Target: Transposase IS200-like domain-containing protein, from Candidatus Raymondbacteria bacterium RIFOXYD12_FULL_49_13, numbered from the first residue shown: MIHYNIHSFENTKPFLITPLALMCCENLMKCHAEKKIVIHAFCLMPNHLHLCVDGVFEKTKSVVDRWKSFTTHESWKHGWKGKLWQERYLPKEINSEKGESEVMEYVLWNPERAGLVSIWKEWPYWAEPPYGKIGWRKTGEAVSGLAPIETKT

Starting binder, a nanobody, numbered straight along the chain rather than by an antibody scheme: QVQLQESGGGLVQAGGSLRLSCAASGSDIVILSAGWYRQAPGKQRELVAHSSMRGRLEYADSVKGRFTISRDNAKNTVYLQMNSLKPEDTAVYYCNAFVIEDDGSTGDYWGQGTQVTVSS

Folding the sequences together gives this model.
């Protein structure tokens, strides 16, 4: 398993913009569903992404880099200007069952640990794709104060 | 490098109490999960108490209701409150923690141990 920690450009907070954050999360889910990358878990924080994937660094890095480029271009449709992501990041391989379990829990726990929510499941921008669990569609409830994209009438 | 240091062991009479502490040292670390183990002379090391990252607690049957594991994440410290101590609790107590460092490296660490002796 590989843990990616990918920061926004200059540690800005682009993911407080609800449509931008949802675009990033939905496109990660699409990459997983299309089998471009096997995602175990992710959490999108206001200024960074935690992403746990299956596979090897060389193959997963190319998918992640393309996703960063794509989301940068799409972010301009949601009012973002310029670079979305920092250029450099240092992924870490995790080679034990205990380490994989602990890091995946850490990833999902991040919003609670950061004090953004009282309970991590209240955070909208998380997923466990192999179990079909996502934060932004869990109850059909709109993310209050983070204004969902209206997709139903 | 991460180091775990136990403290709070010693000699106590049966029925007494002790509080063990385990301080993690190192640059910008997060304790993910932690536990206390013990080893009596001539016996295998056994789990005493474990705290998962989000506070799911597990206890050995022999200590349930008497021992409480807790943690202070701001201090990177793990505690074991031991009440109603029995001579059978006499052992060396070891702290264990799974840690993530600021560069994303993970590791499983052990302390040196602290002696707890419960007299009749």
């Amino acid at each position: 398993m590989i843990h990616y920690n990918i920061h926004s450009f200059e540690n800005t907070k682009p993911f407080l913009i609800t449509p931008l954050a949802l675009m990033c999360c939905e496109n990660l889910m699409k990459c997983h569903a299309e089998k471009k990358i096997v995602i175990h878990a992710f959490c999108l924080m206001p200024n960074h992404l935690h992403l746990c994937v299956d596979g090897v660094f060389e193959k997963t890095k190319s998918v992640v880099d393309r996703w960063k480029s794509f989301t940068t271009h799409e972010s301009w449709k949601h009012g973002w200007k310029g670079k979305l992501w920092q250029e450099r990041y240092l992924p870490k391989e995790i080679n034990s069952e205990k380490g994989e379990s602990e890091v995946m829990e850490y990833v999902l726990w991040n919003p609670e640990r950061a004090g953004l929510v009282s309970i991590w499941k209240e955070w909208p921008y998380w997923a466990e794709p192999p179990y079909g669990k996502i934060g932004w569609r869990k109850t059909g409830e709109a993310v209050s104060g983070l204004a969902p994209i209206e997709t139903k009438t | 490098q991460v180091q775990l240091q136990e403290s709070g062991g010693g000699l106590v009479q049966a029925g007494g109490s002790l509080r063990l502490s385990c301080a993690a040292s190192g640059s910008d670390i997060v304790i993910l999960s932690a536990g206390w183990y013990r080893q009596a002379p001539g016996k295998q090391r056994e789990l005493v108490a474990h705290s998962s990252m989000r506070g799911r607690l597990e206890y050995a049957d022999s200590v349930k209701g008497r021992f409480t594991i807790s943690r202070d994440n701001a201090k990177n410290t793990v505690y074991l409150q031991m009440n109603s101590l029995k001579p059978e609790d006499t052992a060396v107590y070891y702290c264990n923690a799974f840690v993530i460092e600021d560069d994303g490296s993970t590791g499983d660490y052990w302390g040196q141990g602290t002696q707890v002796t419960v007299s009749s």

Every structure and outcome described here was computed, with effects judged from modelled interfaces; nothing was measured in the laboratory.

## Design 1: positions 100 and 104

Two mutations in CDR3 were made together: isoleucine 100 to valine and glycine 104 to phenylalanine. The design was less likely to bind than the starting nanobody, by the model, so the start remained the current lead. Isoleucine 100 had packed against the target's Tyr106, and valine still did. Glycine 104 had made only slight contact with the target's Lys92, whereas phenylalanine packed against its His7. The nanobody also shifted on the target, and binder residues Val30 and Leu32 lost their contacts with Arg113 and Glu102. The bulk added at 104 may have forced that shift, though the pairing leaves this unproven.

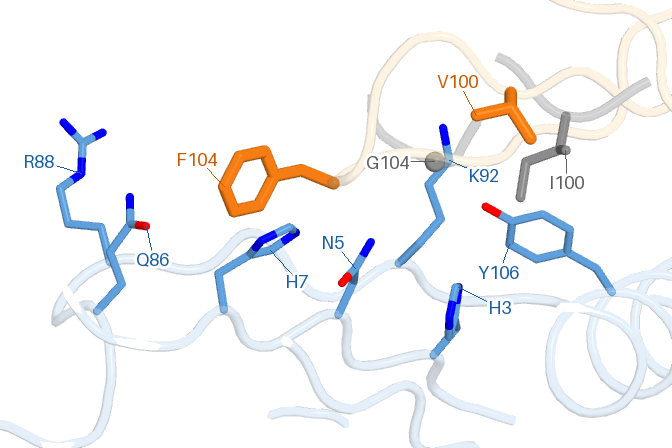
Isoleucine 100 to valine and glycine 104 to phenylalanine, with the old side chains in gray, the new ones in orange and target residues, including His7, Lys92 and Tyr106, in blue. Dashes in these pictures mark polar contacts in a single prediction; only those that persist from model to model count as bonds in the text.

## Design 2: positions 100 and 108

Isoleucine 100 to tyrosine was combined with aspartate 108 to glutamate, also in CDR3. This was predicted to bind far worse, and the start stayed in the lead. In the lead, isoleucine 100 packed on the target's Tyr106 and aspartate 108 formed a salt bridge with its Lys98. The model gave no reliable placement for the changed design, so its new contacts are unknown. Glutamate keeps the negative charge, but tyrosine is much bulkier than isoleucine and may not have fitted the same space.

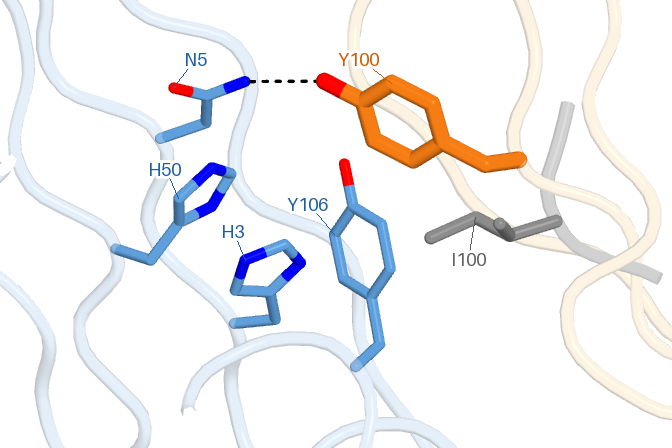
Isoleucine 100 to tyrosine, shown near the target's His3, Asn5, His50 and Tyr106.

## Design 3: positions 98, 100 and 103

Three CDR3 mutations came together: phenylalanine 98 to tryptophan, isoleucine 100 to leucine and aspartate 103 to glycine. The combination was computed to be strongly unfavorable and was set aside. Phenylalanine 98 had packed on the target's Lys98, Gly99 and Glu102, isoleucine 100 on its Tyr106, and aspartate 103 had paired its charge with Lys92. Glycine cannot supply that charge, while leucine is still greasy and similar in size to isoleucine. Tryptophan's larger ring system may have been too big for the space held by phenylalanine. With no dependable modelled pose, the three effects cannot be separated.

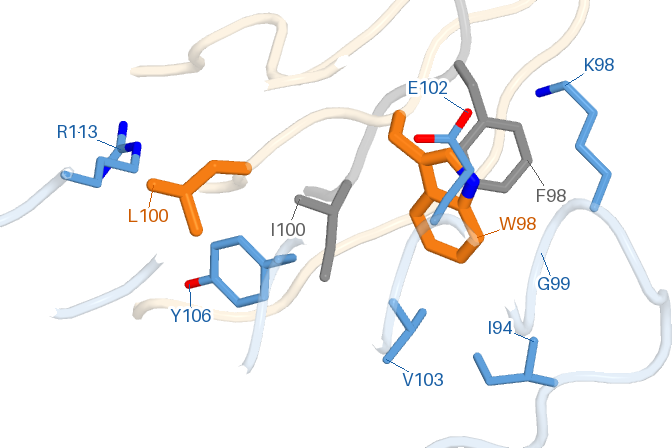
Phenylalanine 98 to tryptophan and isoleucine 100 to leucine, with target residues including Lys98, Gly99, Glu102 and Tyr106.

## Design 4: positions 33, 54 and 106

Serine 33 to proline in CDR1, arginine 54 to lysine in CDR2 and threonine 106 to alanine in CDR3 were made as a set. The model rated this design much less likely to bind, and the start was kept. Serine 33 had a hydrogen bond to the target's Glu102. Arginine 54 packed on Glu105, Trp109 and Trp120 and formed a salt bridge with Glu105. Threonine 106 made little contact, only grazing Val103. Lysine retains a positive charge, so loss of charge is not an obvious explanation; proline's rigidity may have disturbed the CDR1 loop. The predicted placement was too uncertain to show which change mattered.

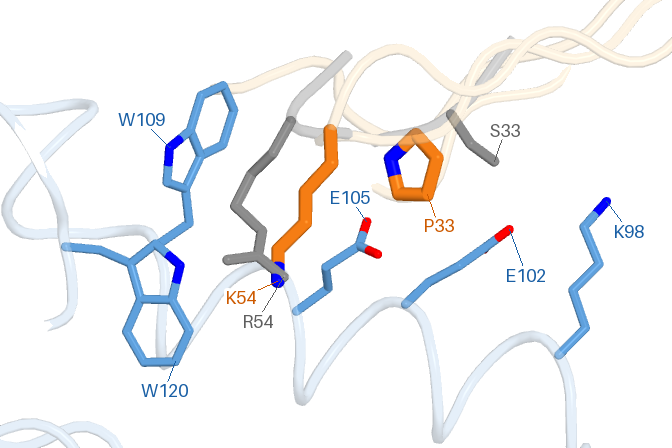
Serine 33 to proline and arginine 54 to lysine, near the target's Lys98, Glu102, Glu105, Trp109 and Trp120.

## Design 5: positions 54 and 100

Here arginine 54 to histidine accompanied isoleucine 100 to tryptophan. The pair was predicted to bind far worse than the current lead, which did not change. Arginine 54 had combined a salt bridge to the target's Glu105 with packing on Trp109 and Trp120; isoleucine 100 had packed on Tyr106. Histidine is shorter and usually carries little positive charge, so it was probably a weaker partner for Glu105. Tryptophan is also far larger than isoleucine. No pose could be trusted, and either mutation, or both, could have been responsible.

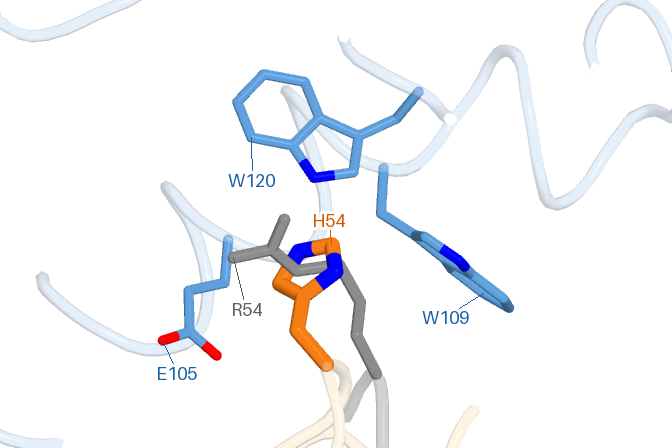
Arginine 54 to histidine beside the target's Glu105, Trp109 and Trp120.

## Design 6: positions 104 and 106

Glycine 104 to tyrosine and threonine 106 to serine changed two neighboring parts of CDR3. By the model, the result was far less likely to bind, leaving the start in place. Neither original residue had done much at the interface: glycine 104 lay at the edge of the target's Lys92 and threonine 106 at the edge of its Val103. Serine is a modest, still polar replacement, while tyrosine puts a large ring where there had been no side chain. That bulk is a plausible cause, but the new arrangement was not predicted with confidence.

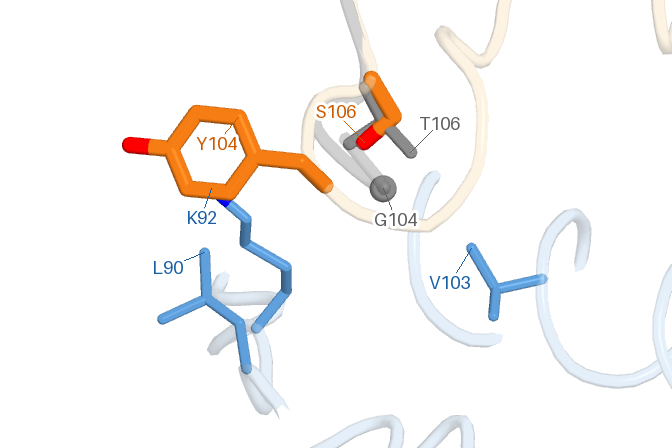
Glycine 104 to tyrosine and threonine 106 to serine, laid onto the earlier design's pose, with the target's Leu90, Lys92 and Val103.

## Design 7: positions 32, 53 and 56

Leucine 32 to valine in CDR1 was joined by methionine 53 to isoleucine and arginine 56 to histidine in CDR2. This design was predicted to bind better than the start and became the current lead. Valine 32 kept the packing on the target's Glu102 and Tyr106. Isoleucine 53 still packed on Glu105 and Trp109 but gave up methionine's contacts with Glu102 and Tyr106. Position 56 had no steady target contact before or after. Elsewhere, the backbone of binder Ser33 gained a hydrogen bond to Glu102, while Asp103 lost its salt bridge with Lys92. The compact, branched side chains may have suited this surface, but the gain belongs to the set.

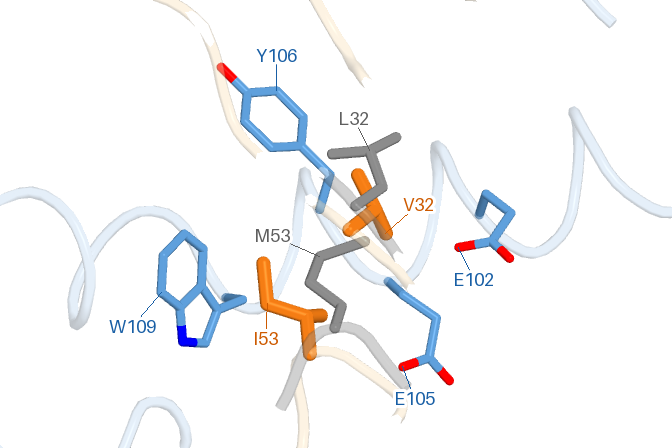
Leucine 32 to valine and methionine 53 to isoleucine, near the target's Glu102, Glu105, Tyr106 and Trp109.

## Design 8: positions 104 and 108

From the new lead, glycine 104 to arginine was paired with aspartate 108 to serine. The combination was computed to be highly unfavorable and was not carried forward. Aspartate 108 had formed a salt bridge with the target's Lys98; serine is uncharged and cannot replace it. Glycine 104 had only skirted Lys92, and arginine brought in a long side chain. Losing the charge pair at 108 may have hurt, but the added bulk at 104 is an equally open possibility, and the modelled pose was not firm enough to decide.

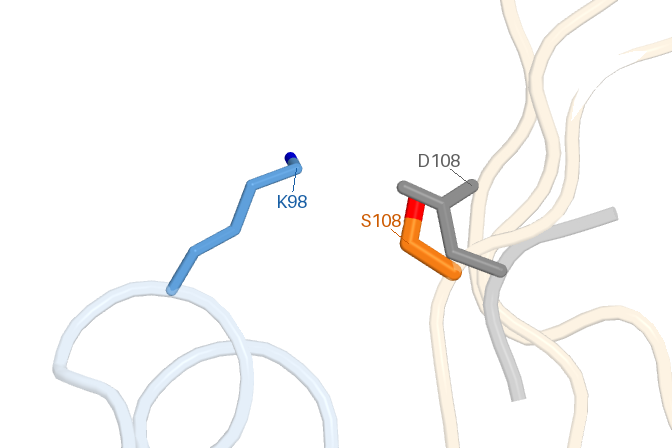
Aspartate 108 to serine beside the target's Lys98.

## Design 9: positions 33 and 98

Serine 33 to glycine and phenylalanine 98 to tyrosine were introduced together. The model judged this design more likely to bind, and it replaced the current lead. Glycine 33 lost the hydrogen bond made by serine's side chain but kept the one from the backbone to the target's Glu102. Tyrosine 98 held the same packing on Gly99 and Glu102 as phenylalanine, consistent with a single aromatic ring being suitable there. Binder Asn96 also gained a hydrogen bond to Lys98, while Ile100 lost contact with Val103. Which mutation brought the improvement remains unresolved.

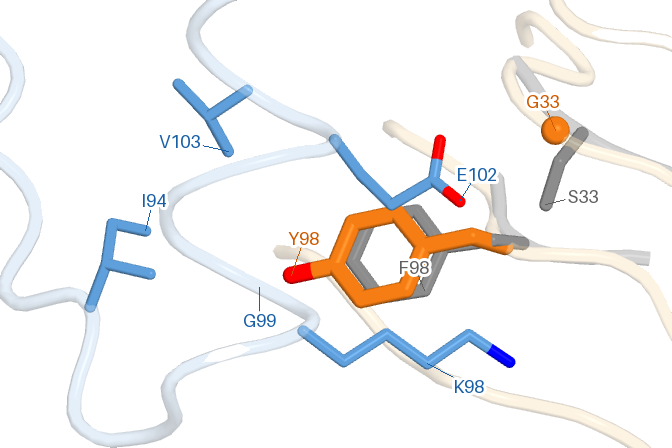
Serine 33 to glycine and phenylalanine 98 to tyrosine, with target residues including Lys98, Gly99 and Glu102.

## Design 10: positions 54 and 98

Arginine 54 to isoleucine was combined with tyrosine 98 to methionine. It was predicted to bind far worse, so the lead from the previous design stood. Arginine 54 now packed on the target's Glu105, Leu108, Trp109 and Trp120, with salt bridges to both Glu105 and Glu128. Isoleucine has no charge to offer those two acids, a likely handicap. Methionine, for its part, removed the aromatic ring that had packed on Gly99 and Glu102. The predicted complex was unreliable, so the size of each contribution is unknown.

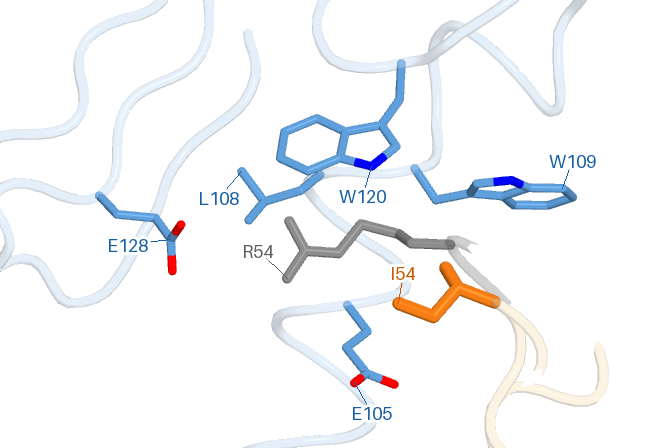
Arginine 54 to isoleucine, with the target's Glu105, Leu108, Trp109, Trp120 and Glu128.

## Design 11: positions 96 and 104

Asparagine 96 to glutamine and glycine 104 to tyrosine were both placed in CDR3. The outcome was a large predicted loss of binding, and the lead was unchanged. Asparagine 96 had a hydrogen bond to the target's Lys98; the longer glutamine was left with only a marginal contact there. Tyrosine 104 packed on Asn5 and Leu90, but the nanobody moved from its earlier position. The new contacts evidently did not compensate in the model. Tyrosine's bulk may have driven the movement, although glutamine was present too.

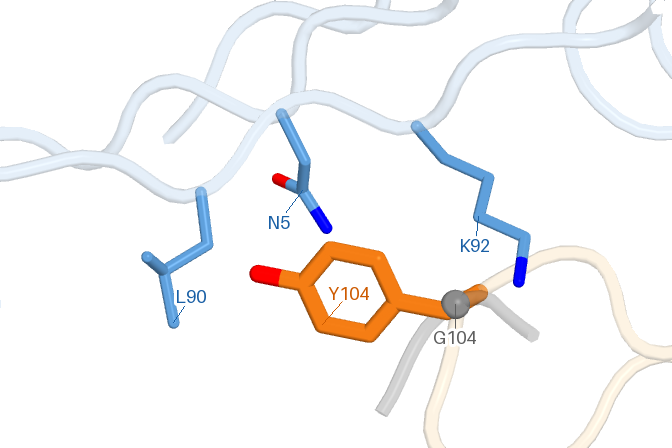
Glycine 104 to tyrosine, near the target's Asn5, Leu90 and Lys92.

## Design 12: positions 30 and 54

Valine 30 to tryptophan in CDR1 and arginine 54 to tyrosine in CDR2 formed the next pair. By the model, this was much less likely to bind than the current lead, which was retained. Valine 30 had packed on the target's Tyr106 and Trp109. Arginine 54 had packed among Glu105, Leu108, Trp109 and Trp120 while pairing with the acids Glu105 and Glu128. Tyrosine can stack on aromatic neighbors but lacks arginine's positive charge, which probably counted against it. Tryptophan's size at 30 may also have been a problem; no settled pose was available to tell.

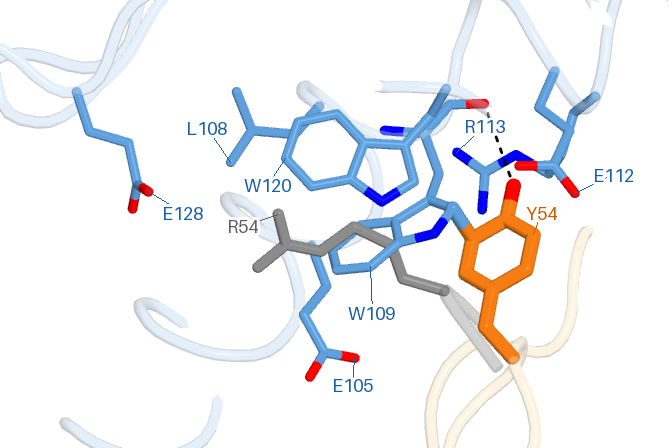
Arginine 54 to tyrosine, with target residues including Glu105, Leu108, Trp109, Trp120 and Glu128.

## Design 13: positions 32, 33 and 104

Valine 32 to proline, glycine 33 to lysine and glycine 104 to glutamate were made at once. The set was computed to be far less favorable, and the lead stayed as it was. Yet the contacts looked richer: proline 32 packed on the target's Glu102, Glu105 and Tyr106, and lysine 33 packed on both acids, kept the backbone hydrogen bond to Glu102 and added one to Ser101. Glutamate 104 found no steady partner, despite Lys92 having been near glycine. These contacts do not explain the large loss; strain from rigid proline and added bulk is only a possibility.

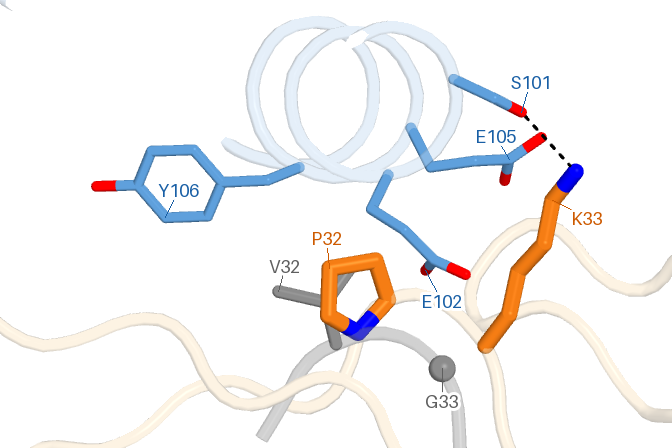
Valine 32 to proline and glycine 33 to lysine, near the target's Ser101, Glu102, Glu105 and Tyr106.

## Design 14: positions 55 and 98

Glycine 55 to arginine in CDR2 was joined with tyrosine 98 to phenylalanine in CDR3. The design was predicted to bind better and became the current lead. Glycine 55 had made no steady contact with the target; arginine formed a salt bridge with its Glu112. Phenylalanine 98 preserved tyrosine's packing on Gly99 and Glu102. The new charge pair is the clearest visible change and may have helped, but the two mutations were never separated, so it cannot be given sole credit.

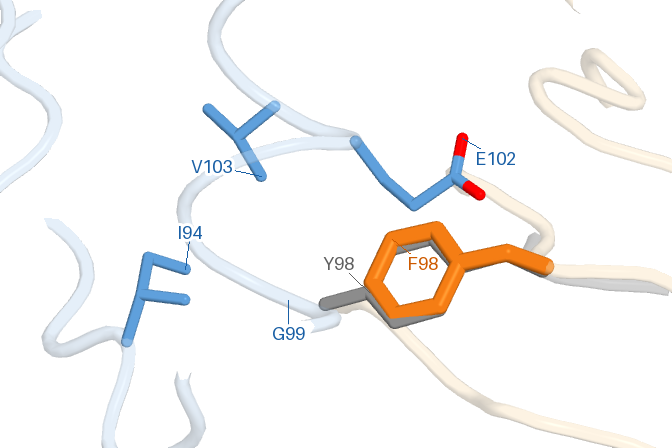
Tyrosine 98 to phenylalanine, near the target's Ile94, Gly99, Glu102 and Val103.

## Design 15: positions 52 and 100

Serine 52 to threonine and isoleucine 100 to valine were two conservative mutations. The model found this design about as likely to bind as the current lead, which was kept. Threonine 52 retained serine's hydrogen bond to the target's Glu105 and added packing on it. Valine 100 still packed on Tyr106 but no longer reached Val103, as isoleucine had. The smaller side chain probably accounts for that lost contact. Small gains and losses may have balanced, but the pair does not show that either mutation was neutral alone.

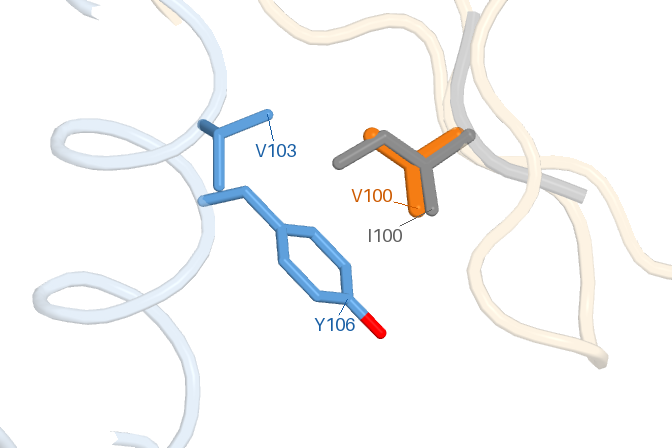
Isoleucine 100 to valine beside the target's Val103 and Tyr106.

## Design 16: positions 30 and 32

Valine 30 to isoleucine and valine 32 to leucine each enlarged a greasy CDR1 side chain. Together they were predicted to bind far worse, and the lead held. Isoleucine 30 packed only on the target's Arg113, having lost valine's contacts with Tyr106 and Trp109. Leucine 32 kept Glu102 and Tyr106 and added Val103. Nearby, binder Arg54 lost its salt bridge with Glu128. The extra bulk may have upset the neighboring fit, but whether it came from 30, 32 or both is unclear.

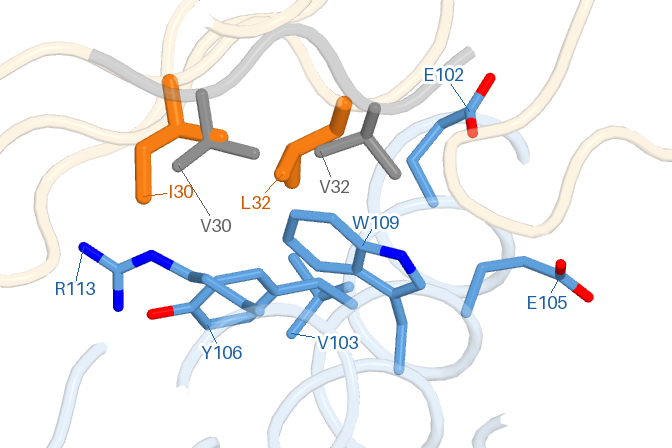
Valine 30 to isoleucine and valine 32 to leucine, with target residues including Glu102, Val103, Tyr106, Trp109 and Arg113.

## Design 17: positions 32 and 55

Valine 32 to leucine appeared again, this time with arginine 55 to asparagine. It was computed to be strongly unfavorable, and the lead did not change. Leucine 32 again packed on the target's Glu102, Val103 and Tyr106. Asparagine 55 made no steady contact, so arginine's salt bridge with Glu112 was gone, as was the bridge from binder Arg54 to Glu128. Binder Asp103 regained its pairing with Lys92, without rescuing the design. Uncharged asparagine cannot replace arginine's charge, a probable part of the loss, but leucine may have contributed.

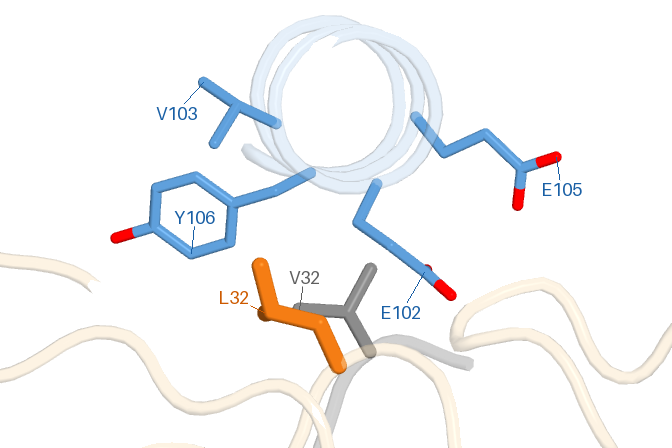
Valine 32 to leucine, near the target's Glu102, Val103, Glu105 and Tyr106.

## Design 18: positions 33 and 53

Glycine 33 to arginine was made with isoleucine 53 to proline. The model considered the pair far less likely to bind, and it was not adopted. Arginine 33 formed a salt bridge with the target's Glu102, but the backbone hydrogen bond from glycine disappeared and the new positive charge sat close to Lys98. Proline 53 kept contact with Trp109 and lost Glu105. The hydrogen bond from binder Asn96 to Lys98 was also lost. Repulsion between arginine and Lys98 is one likely cost; proline's share cannot be isolated.

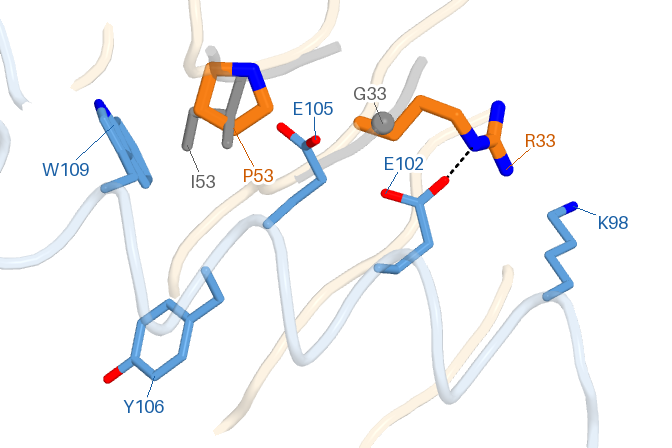
Glycine 33 to arginine and isoleucine 53 to proline, with the target's Lys98, Glu102, Glu105, Tyr106 and Trp109.

## The final design

The best design overall was the one reached in Design 14, predicted to bind far better than the start. It carries valine 32, glycine 33, isoleucine 53, arginine 55 and histidine 56; position 98 returned to its original phenylalanine.

Final binder sequence: QVQLQESGGGLVQAGGSLRLSCAASGSDIVIVGAGWYRQAPGKQRELVAHSSIRRHLEYADSVKGRFTISRDNAKNTVYLQMNSLKPEDTAVYYCNAFVIEDDGSTGDYWGQGTQVTVSS

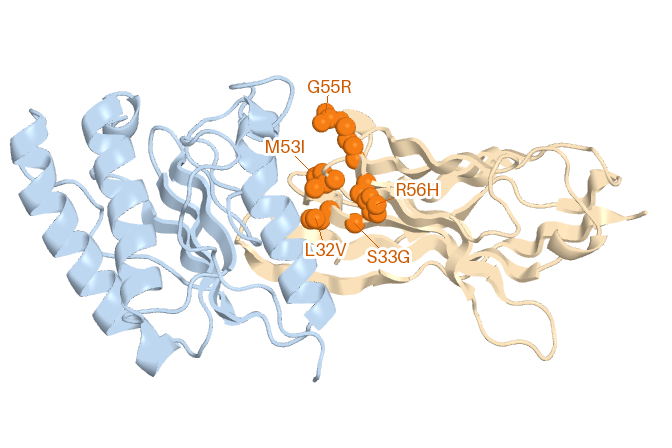
The whole final complex, with the target in pale blue, the binder in pale orange and the side chains that differ from the start as orange spheres.

## What this target wants from a binder

The predictions favor a binder that places compact greasy side chains against the target's Tyr106 and Trp109 and positive charges beside its acids. At 30 and 32, valine is the safest choice: larger residues or proline appeared only in losing combinations, apart from the leucine 32 present at the start. At 33, glycine suits the backbone hydrogen bond to Glu102, while lysine, arginine and proline all came with large losses. Isoleucine is favored at 53.

Arginine 54 deserves the most caution. Lysine, histidine, isoleucine and tyrosine all accompanied large losses, so charge alone may not be enough, though every one of them had a partner mutation. Arginine 55 offers a useful partner for Glu112. Serine or threonine at 52 can bond to Glu105.

In CDR3, a single aromatic ring fits at 98, where phenylalanine and tyrosine made the same contacts. Isoleucine is favored at 100; valine may be tolerated, while tyrosine, tryptophan and leucine fared badly in combinations. Asparagine 96 and aspartate 108 are worth keeping for Lys98. The pairing of Asp103 with Lys92 seems dispensable, since it was lost in an improved design. Glycine 104 is best left alone: phenylalanine, tyrosine, arginine and glutamate all coincided with losses. Because mutations were nearly always made together, these preferences are best tested one position at a time, and a new contact should not be taken as proof of better binding.